Researcher: The binder covers a patch of helix, loop and strand on the DUF6950 domain-containing protein from unclassified Caudoviricetes, where hydrophobic side chains lie beside polar and charged ones. It is a minibinder of 71 residues.

The target sequence: MNYINILEKYNFQELEYGKNDCNIQFLECFEPNIYKEILGRYKTELGGARKAKQLCGYMSIKELVLDNPNIYKPIDVNFVRYGDFFVNNHHIAICLGDKTFAYVDGHFRVVDTKIFTDDVKFKPYRKDI

The starting binder: NPNLFENNPGEVREKYAEWVRRVKAGEASPEVRAAFEEFARTYGFWEAGLPIDQEAADRKFERVRRLFEEQ

Folding the sequences together gives this model.
């Protein structure tokens, strides 16, 4: 999967629930069928949680990931690679190798992956396909 | 000329810096600003060392240059 091509359009963009947020970006990369059904269907964080619950049974990507360990495997931080992703209580960041795509200072942008591998609050996962 | 990001990376960086300055100074029409913002999304990935579609990037670069000249 070419996540770089998917994520380029979100670069430097401000958060807009339902169109350009961490959940939309994750779904476009990893759950494209859910992405197609949910895109543009909510305008608030709460609206997004309700719509996600209706469509896939989970109110958040974190809940989806944690409840599906056969699909989303925890990864040792020392072996994180392109296509892995980091999750904390509020955010998702998508690893593109030495760089990671994340919400930083009010915009989505590319930052060093070491920021996330050095932060114990971010847990890395890999989708097992 | 084709392959600007491979053959003329210095020029690409210099023009990007010029265009950032001009957009911040209010010297870009809405059309020019929109074209620049589309290019900037690609430029940011390239500057970060990520692979980009070189032909599409060349076209975006040239469109921004042309639009600045025409305004």
């Amino acid at each position: 999967m070419n996540y770089i091509n998917i994520l380029e359009k979100y670069n430097f963009q401000e958060l807009e629930y339902g169109k350009n947020d961490c959940n939309i970006q994750f779904l476009e990369c990893f759950e494209p069928n859910i992405y197609k059904e949910i895109l543009g269907r909510y305008k608030t964080e709460l609206g997004g949680a309700r719509k996600a619950k209706q469509l896939c049974g989970y109110m958040s990507i974190k809940e989806l990931v944690l409840d599906n360990p056969n699909i989303y495997k925890p990864i040792d931080v020392n072996f994180v690679r392109y296509g892995d992703f980091f999750v904390n209580n509020h955010h998702i960041a998508i690893c593109l190798g030495d760089k990671t795509f994340a919400y930083v200072d009010g915009h989505f942008r590319v930052v060093d992956t070491k920021i996330f591998t050095d932060d114990v609050k971010f847990k890395p996962y890999r989708k097992d396909i | 000329n084709p392959n600007l990001f491979e053959n003329n990376p210095g020029e690409v960086r210099e023009k990007y810096a010029e265009w950032v300055r001009r957009v911040k100074a209010g010297e870009a029409s809405p059309e020019v600003r929109a074209a620049f913002e589309e290019f900037a999304r690609t430029y940011g990935f390239w500057e970060a060392g990520l692979p980009i579609d070189q032909e599409a990037a060349d076209r975006k670069f040239e469109r921004v240059r042309r639009l600045f000249e025409e305004q």

Modeller: Every structure and outcome here is a computed prediction, untested by experiment. Each candidate is compared with the reference, the best design so far, which is initially the starting binder. Mutations are always in the binder, and the residues they contact belong to the target.

Researcher: What happens with glutamine in place of Phe45? That ring, on the binder's second helix, rests against the target's Ile4, Leu7, Glu8, Asn11, Phe101 and Val110.

Modeller: This candidate is far less likely to bind, by the model, and no reliable complex emerges. A flexible, polar amide is probably a poor substitute for a ring in such hydrophobic surroundings.

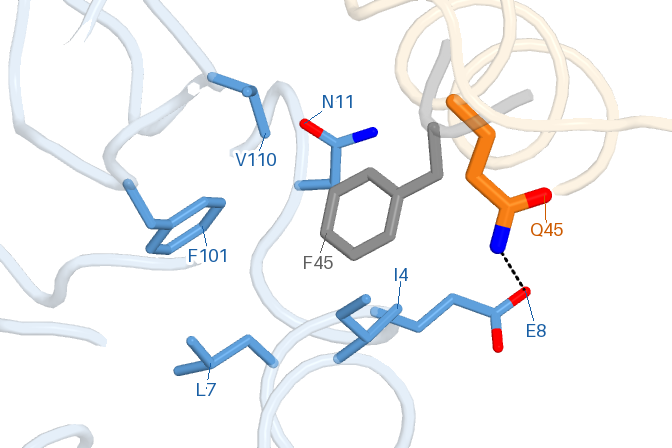
Glutamine in place of Phe45 near target Ile4, Leu7, Phe101 and Val110, with old side chains gray, new ones orange and target residues blue. Dashes in these pictures mark polar contacts in a single prediction; the text counts only contacts that most of the models share.

Researcher: What about leucine in place of Ile52, a loop residue grazing Glu8, with glutamate in place of Lys60, which forms a salt bridge to Glu8 from the third helix?

Modeller: The pair is expected to reduce affinity sharply, and the binder's position becomes uncertain. Putting a negative charge beside the target's Glu8 plausibly turns attraction into repulsion, though the leucine may contribute too.

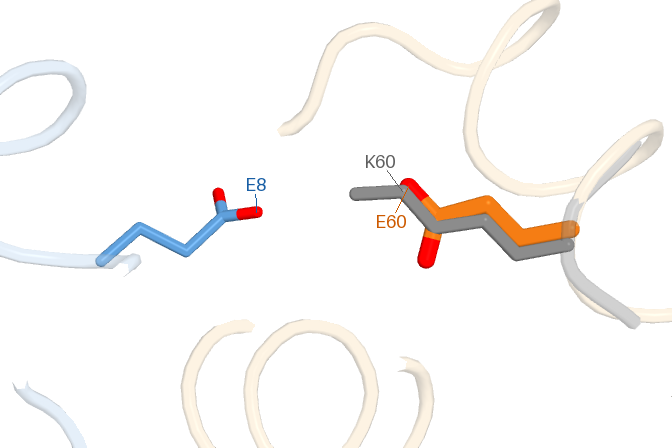
Glutamate in place of Lys60 beside target Glu8, with the candidate overlaid on the reference pose.

Researcher: Thr42, on the second helix, lies against Glu8 and hydrogen-bonds to it. How does aspartate in place of Thr42 fare?

Modeller: Binding becomes much less likely, by the model, with no dependable placement. Threonine's hydroxyl can donate a hydrogen bond to a carboxylate. Charged aspartate cannot, and it probably repels Glu8 as well.

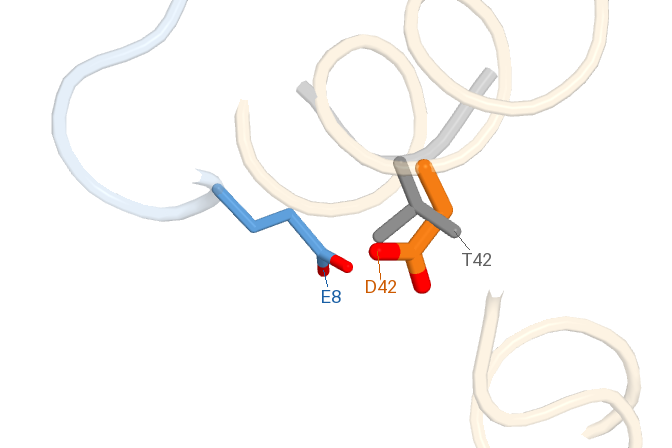
Aspartate in place of Thr42 beside target Glu8, superimposed on the reference pose.

Researcher: And histidine in place of Phe45, the ring that meets Leu7, Phe101 and their neighbours?

Modeller: A large drop in affinity is expected, and the docking is unresolved. Histidine is aromatic but smaller and more polar, so a flat ring alone appears insufficient.

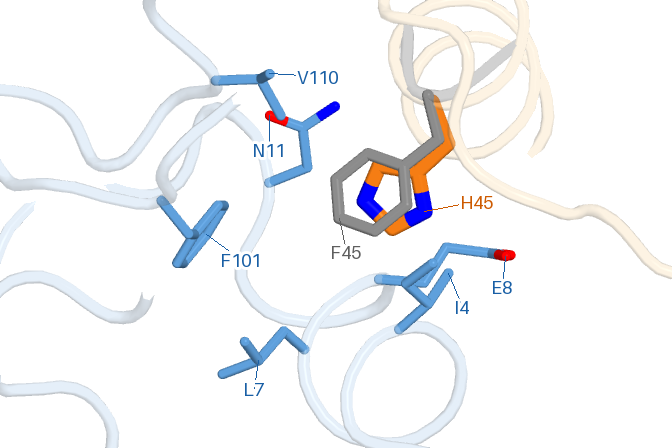
Histidine in place of Phe45 among target Ile4, Leu7, Phe101 and Val110, overlaid on the reference pose.

Researcher: Suppose that same hydrophobic patch receives arginine in place of Phe45?

Modeller: By the model, it is far less likely to bind, and its contacts cannot be trusted. Although Glu8 is nearby, partly burying a charge among nonpolar side chains probably costs more than any pairing returns.

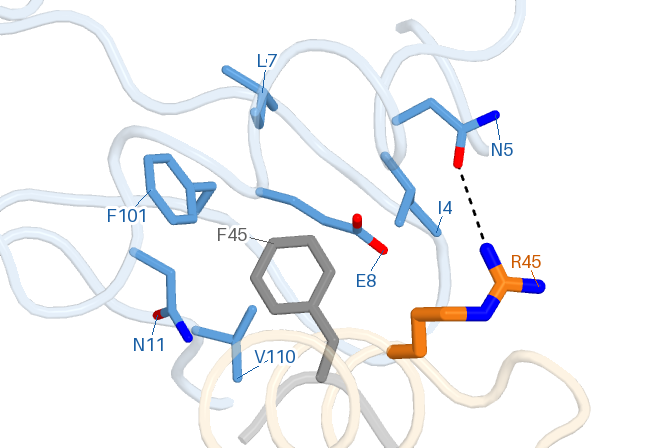
Arginine in place of Phe45, with target Ile4, Leu7, Glu8, Phe101 and Val110.

Researcher: Next come tyrosine in place of Ala40 and glutamine in place of Arg41, both on the second helix. Ala40 brushes Phe12, while Arg41 lies against Lys9 and Asn11, with a backbone hydrogen bond to Asn11.

Modeller: Together they are expected to reduce affinity, and the model settles on no clear arrangement. Tyrosine may crowd the target's loop, or glutamine may lack arginine's reach and charge. The two effects cannot be separated.

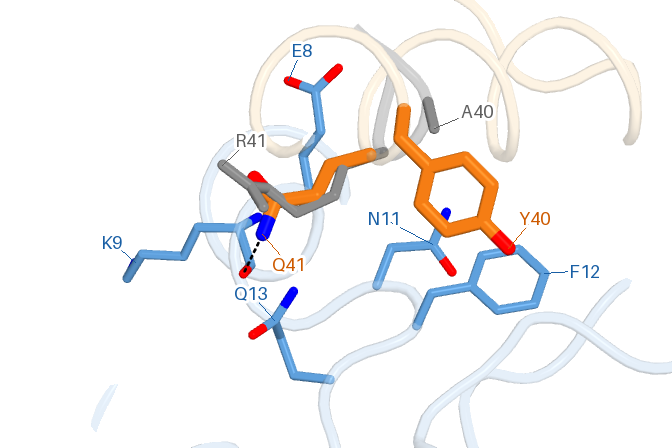
Tyrosine in place of Ala40 and glutamine in place of Arg41, near target Lys9, Asn11 and Phe12.

Researcher: What of tyrosine in place of Phe45, on the hydrophobic patch, plus alanine in place of Pro51, a loop residue resting on Ile4?

Modeller: That combination is much less likely to bind, by the model, and yields no trustworthy complex. The added hydroxyl may have neither room nor a partner, but the proline changes too, so the cause stays open.

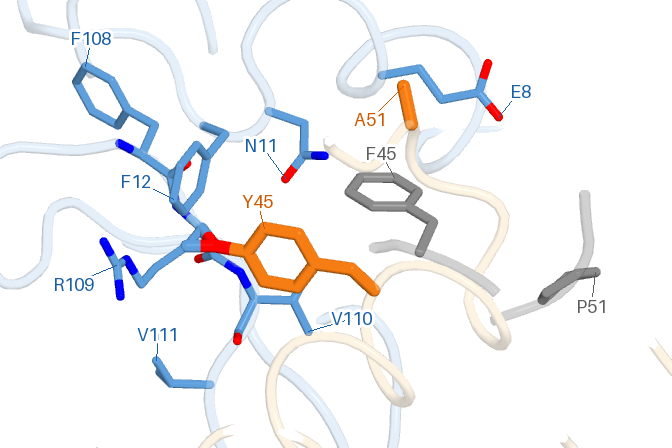
Tyrosine in place of Phe45 and alanine in place of Pro51, with target Glu8, Asn11, Phe12 and Val110 among the residues shown.

Researcher: How about tryptophan in place of Phe45, facing Ile4, Leu7, Phe101 and Val110?

Modeller: Expected affinity falls steeply, and the binding geometry is unclear. Tryptophan is aromatic and largely hydrophobic, so its bulk is the likely problem. The site seems to select for shape as well as chemistry.

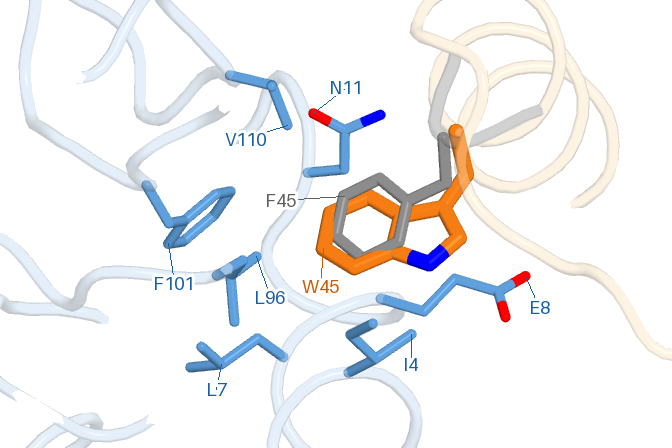
Tryptophan in place of Phe45, with target Ile4, Leu7, Leu96, Phe101 and Val110.

Researcher: Ala56, on the third helix, has no consistent contact with the target. What does arginine in place of Ala56 do?

Modeller: It is expected to enhance affinity, and this candidate becomes the reference. Arg56 hydrogen-bonds to the target's Asn5 and forms a salt bridge with Glu8. Its long, positive side chain apparently reaches polar partners that alanine cannot.

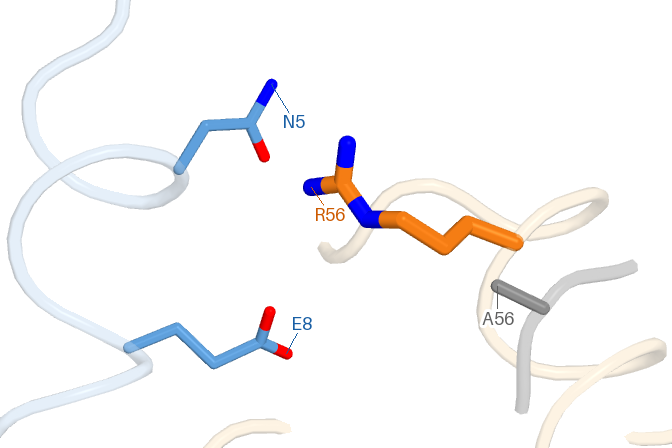
Arginine in place of Ala56, with target Asn5 and Glu8.

Researcher: Now take arginine in place of Thr42, isoleucine in place of Leu50 and arginine in place of Lys60. Thr42 and Lys60 both engage Glu8, and Leu50, in the loop, lies against Ile4, Leu96, Lys99 and Val110.

Modeller: The model makes this one far less likely to bind and cannot place it reliably. Arginine may be too large for threonine's space, and isoleucine's earlier branching may spoil the loop's fit, but no single mutation can be blamed.

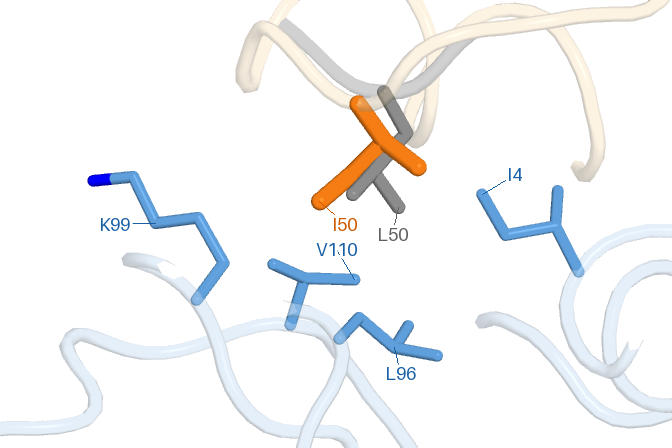
Isoleucine in place of Leu50, with target Ile4, Leu96, Lys99 and Val110.

Researcher: In the reference, Arg41 lies along Lys9, Asn11 and Gln13, keeping its backbone hydrogen bond to Asn11. What about tyrosine in place of Arg41?

Modeller: This mutation is expected to reduce affinity greatly, leaving no credible docking. A stiff, uncharged ring probably suits this polar edge less well than a flexible, positive side chain.

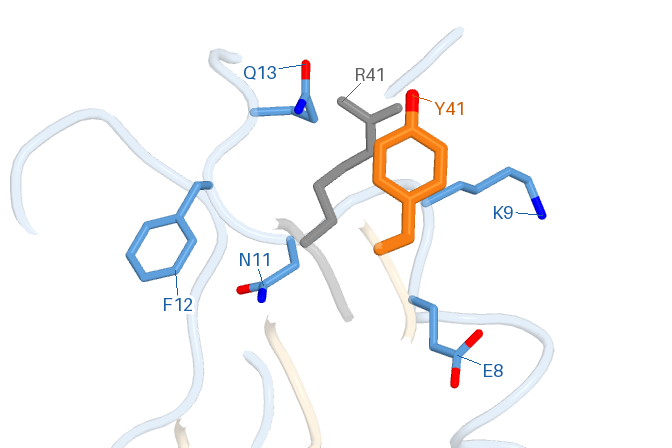
Tyrosine in place of Arg41, near target Lys9, Asn11 and Gln13.

Researcher: And glutamine in place of Asp53, a loop residue skimming Asn5, with arginine in place of Lys60, the salt-bridge partner of Glu8?

Modeller: The candidate is less likely to bind, by the model. Gln53 still skims Asn5 and Arg60 keeps the salt bridge, so the contacts do not explain the decline.

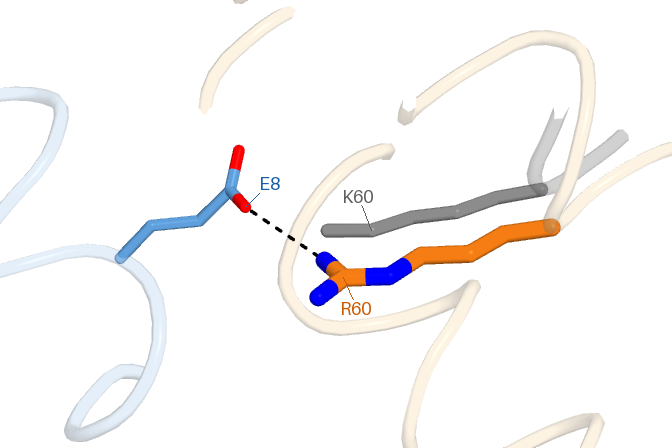
Arginine in place of Lys60, beside target Glu8.

Researcher: Consider phenylalanine in place of Leu50, valine in place of Pro51 and leucine in place of Arg56. Leu50 meets Ile4, Leu96, Lys99 and Val110, Pro51 rests on Ile4, and Arg56 bonds with Asn5 and Glu8.

Modeller: A major loss of affinity is expected, with no well-defined complex. Leucine cannot make arginine's polar bonds, and the bulkier residues may distort the loop. Any of these could contribute.

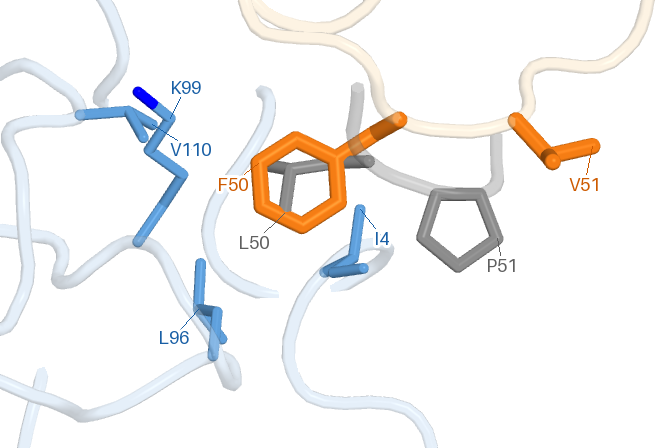
Phenylalanine in place of Leu50 and valine in place of Pro51, with target Ile4, Leu96, Lys99 and Val110.

Researcher: What follows from lysine in place of Arg41, along Lys9, Asn11 and Gln13, with alanine in place of Glu69, a third-helix residue without steady target contact?

Modeller: Binding is more likely, by the model, and both mutations enter the reference. Lys41 keeps arginine's contacts and adds a hydrogen bond to the backbone of the target's Lys9, while Ala69 stays clear. A slimmer positive side chain may fit better, though its effect is not isolated.

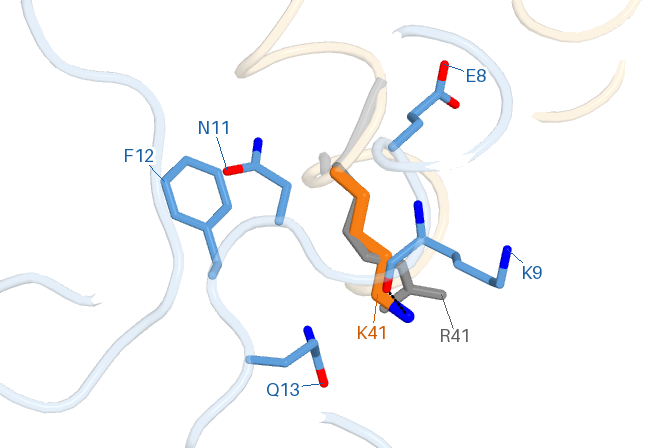
Lysine in place of Arg41, with target Glu8, Lys9, Asn11, Phe12 and Gln13.

Researcher: What about leucine in place of Phe39, alanine in place of Pro51 and asparagine in place of Asp58? Pro51 rests on Ile4. The others, on the second and third helices, have no lasting target contact.

Modeller: The set is expected to enhance affinity, and it is carried forward as the reference. Ala51 only grazes Ile4, and Leu39 and Asn58 gain no steady partners, so the contacts leave the gain unexplained. Proline appears dispensable here, which suggests that tyrosine was the problem in the earlier pairing with Ala51.

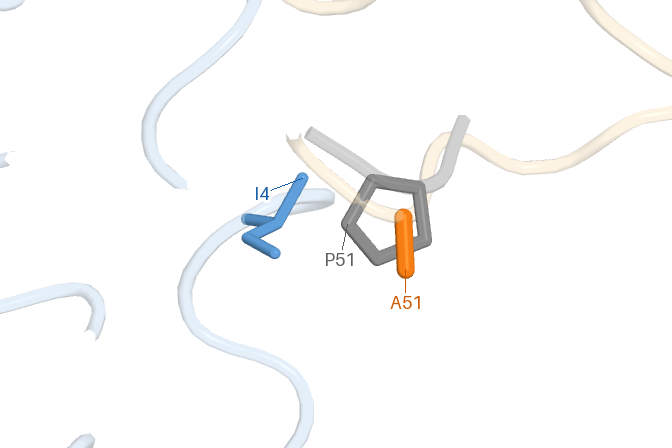
Alanine in place of Pro51, beside target Ile4.

Researcher: Ala40 now lightly touches Asn11 and Phe12. How does threonine in place of Ala40 compare?

Modeller: Expected affinity is essentially unchanged, so the reference stands. Thr40 sits more firmly against Phe12, but that extra contact at the rim seems to add little.

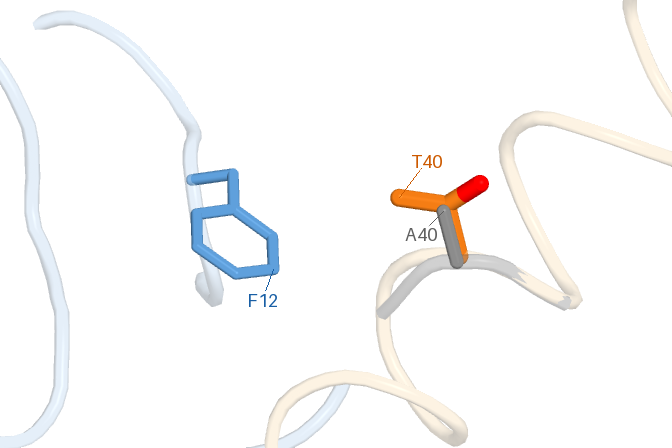
Threonine in place of Ala40, beside target Phe12.

Researcher: Which design is best overall?

Modeller: The one carrying Leu39, Lys41, Ala51, Arg56, Asn58 and Ala69. By the model, it is far more likely to bind than the starting binder, and its interface is confidently predicted.

Its sequence: NPNLFENNPGEVREKYAEWVRRVKAGEASPEVRAAFEELAKTYGFWEAGLAIDQERANRKFERVRRLFAEQ

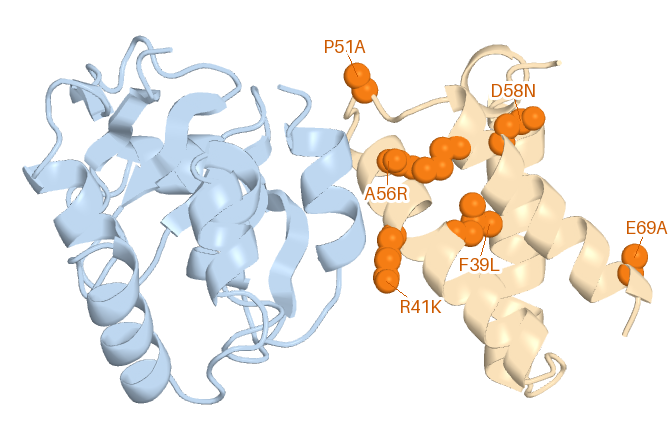
The whole final complex, with the target pale blue, the binder pale orange and side chains that differ from the start as orange spheres.

Researcher: What does this target want from a binder?

Modeller: The predictions favor a closely fitted hydrophobic centre. Binder Phe45 lies against the target's Ile4, Leu7, Phe101 and Val110, while binder Ala48 and Leu50 extend the cover over Val110 and Leu96. Leucine is the safer choice at 50, though its replacements appear only in combinations.

Beside that centre, they favor surrounding the target's Glu8 with hydrogen-bond donors and positive charge: the binder's small Thr42, its Lys60, and its Arg56, which also reaches Asn5. At binder position 41, they favor a flexible, positive side chain such as lysine along the target's Lys9, Asn11 and Gln13.

They argue against acidic residues facing Glu8, a bulky ring at 41, and anything more polar or larger than phenylalanine at 45.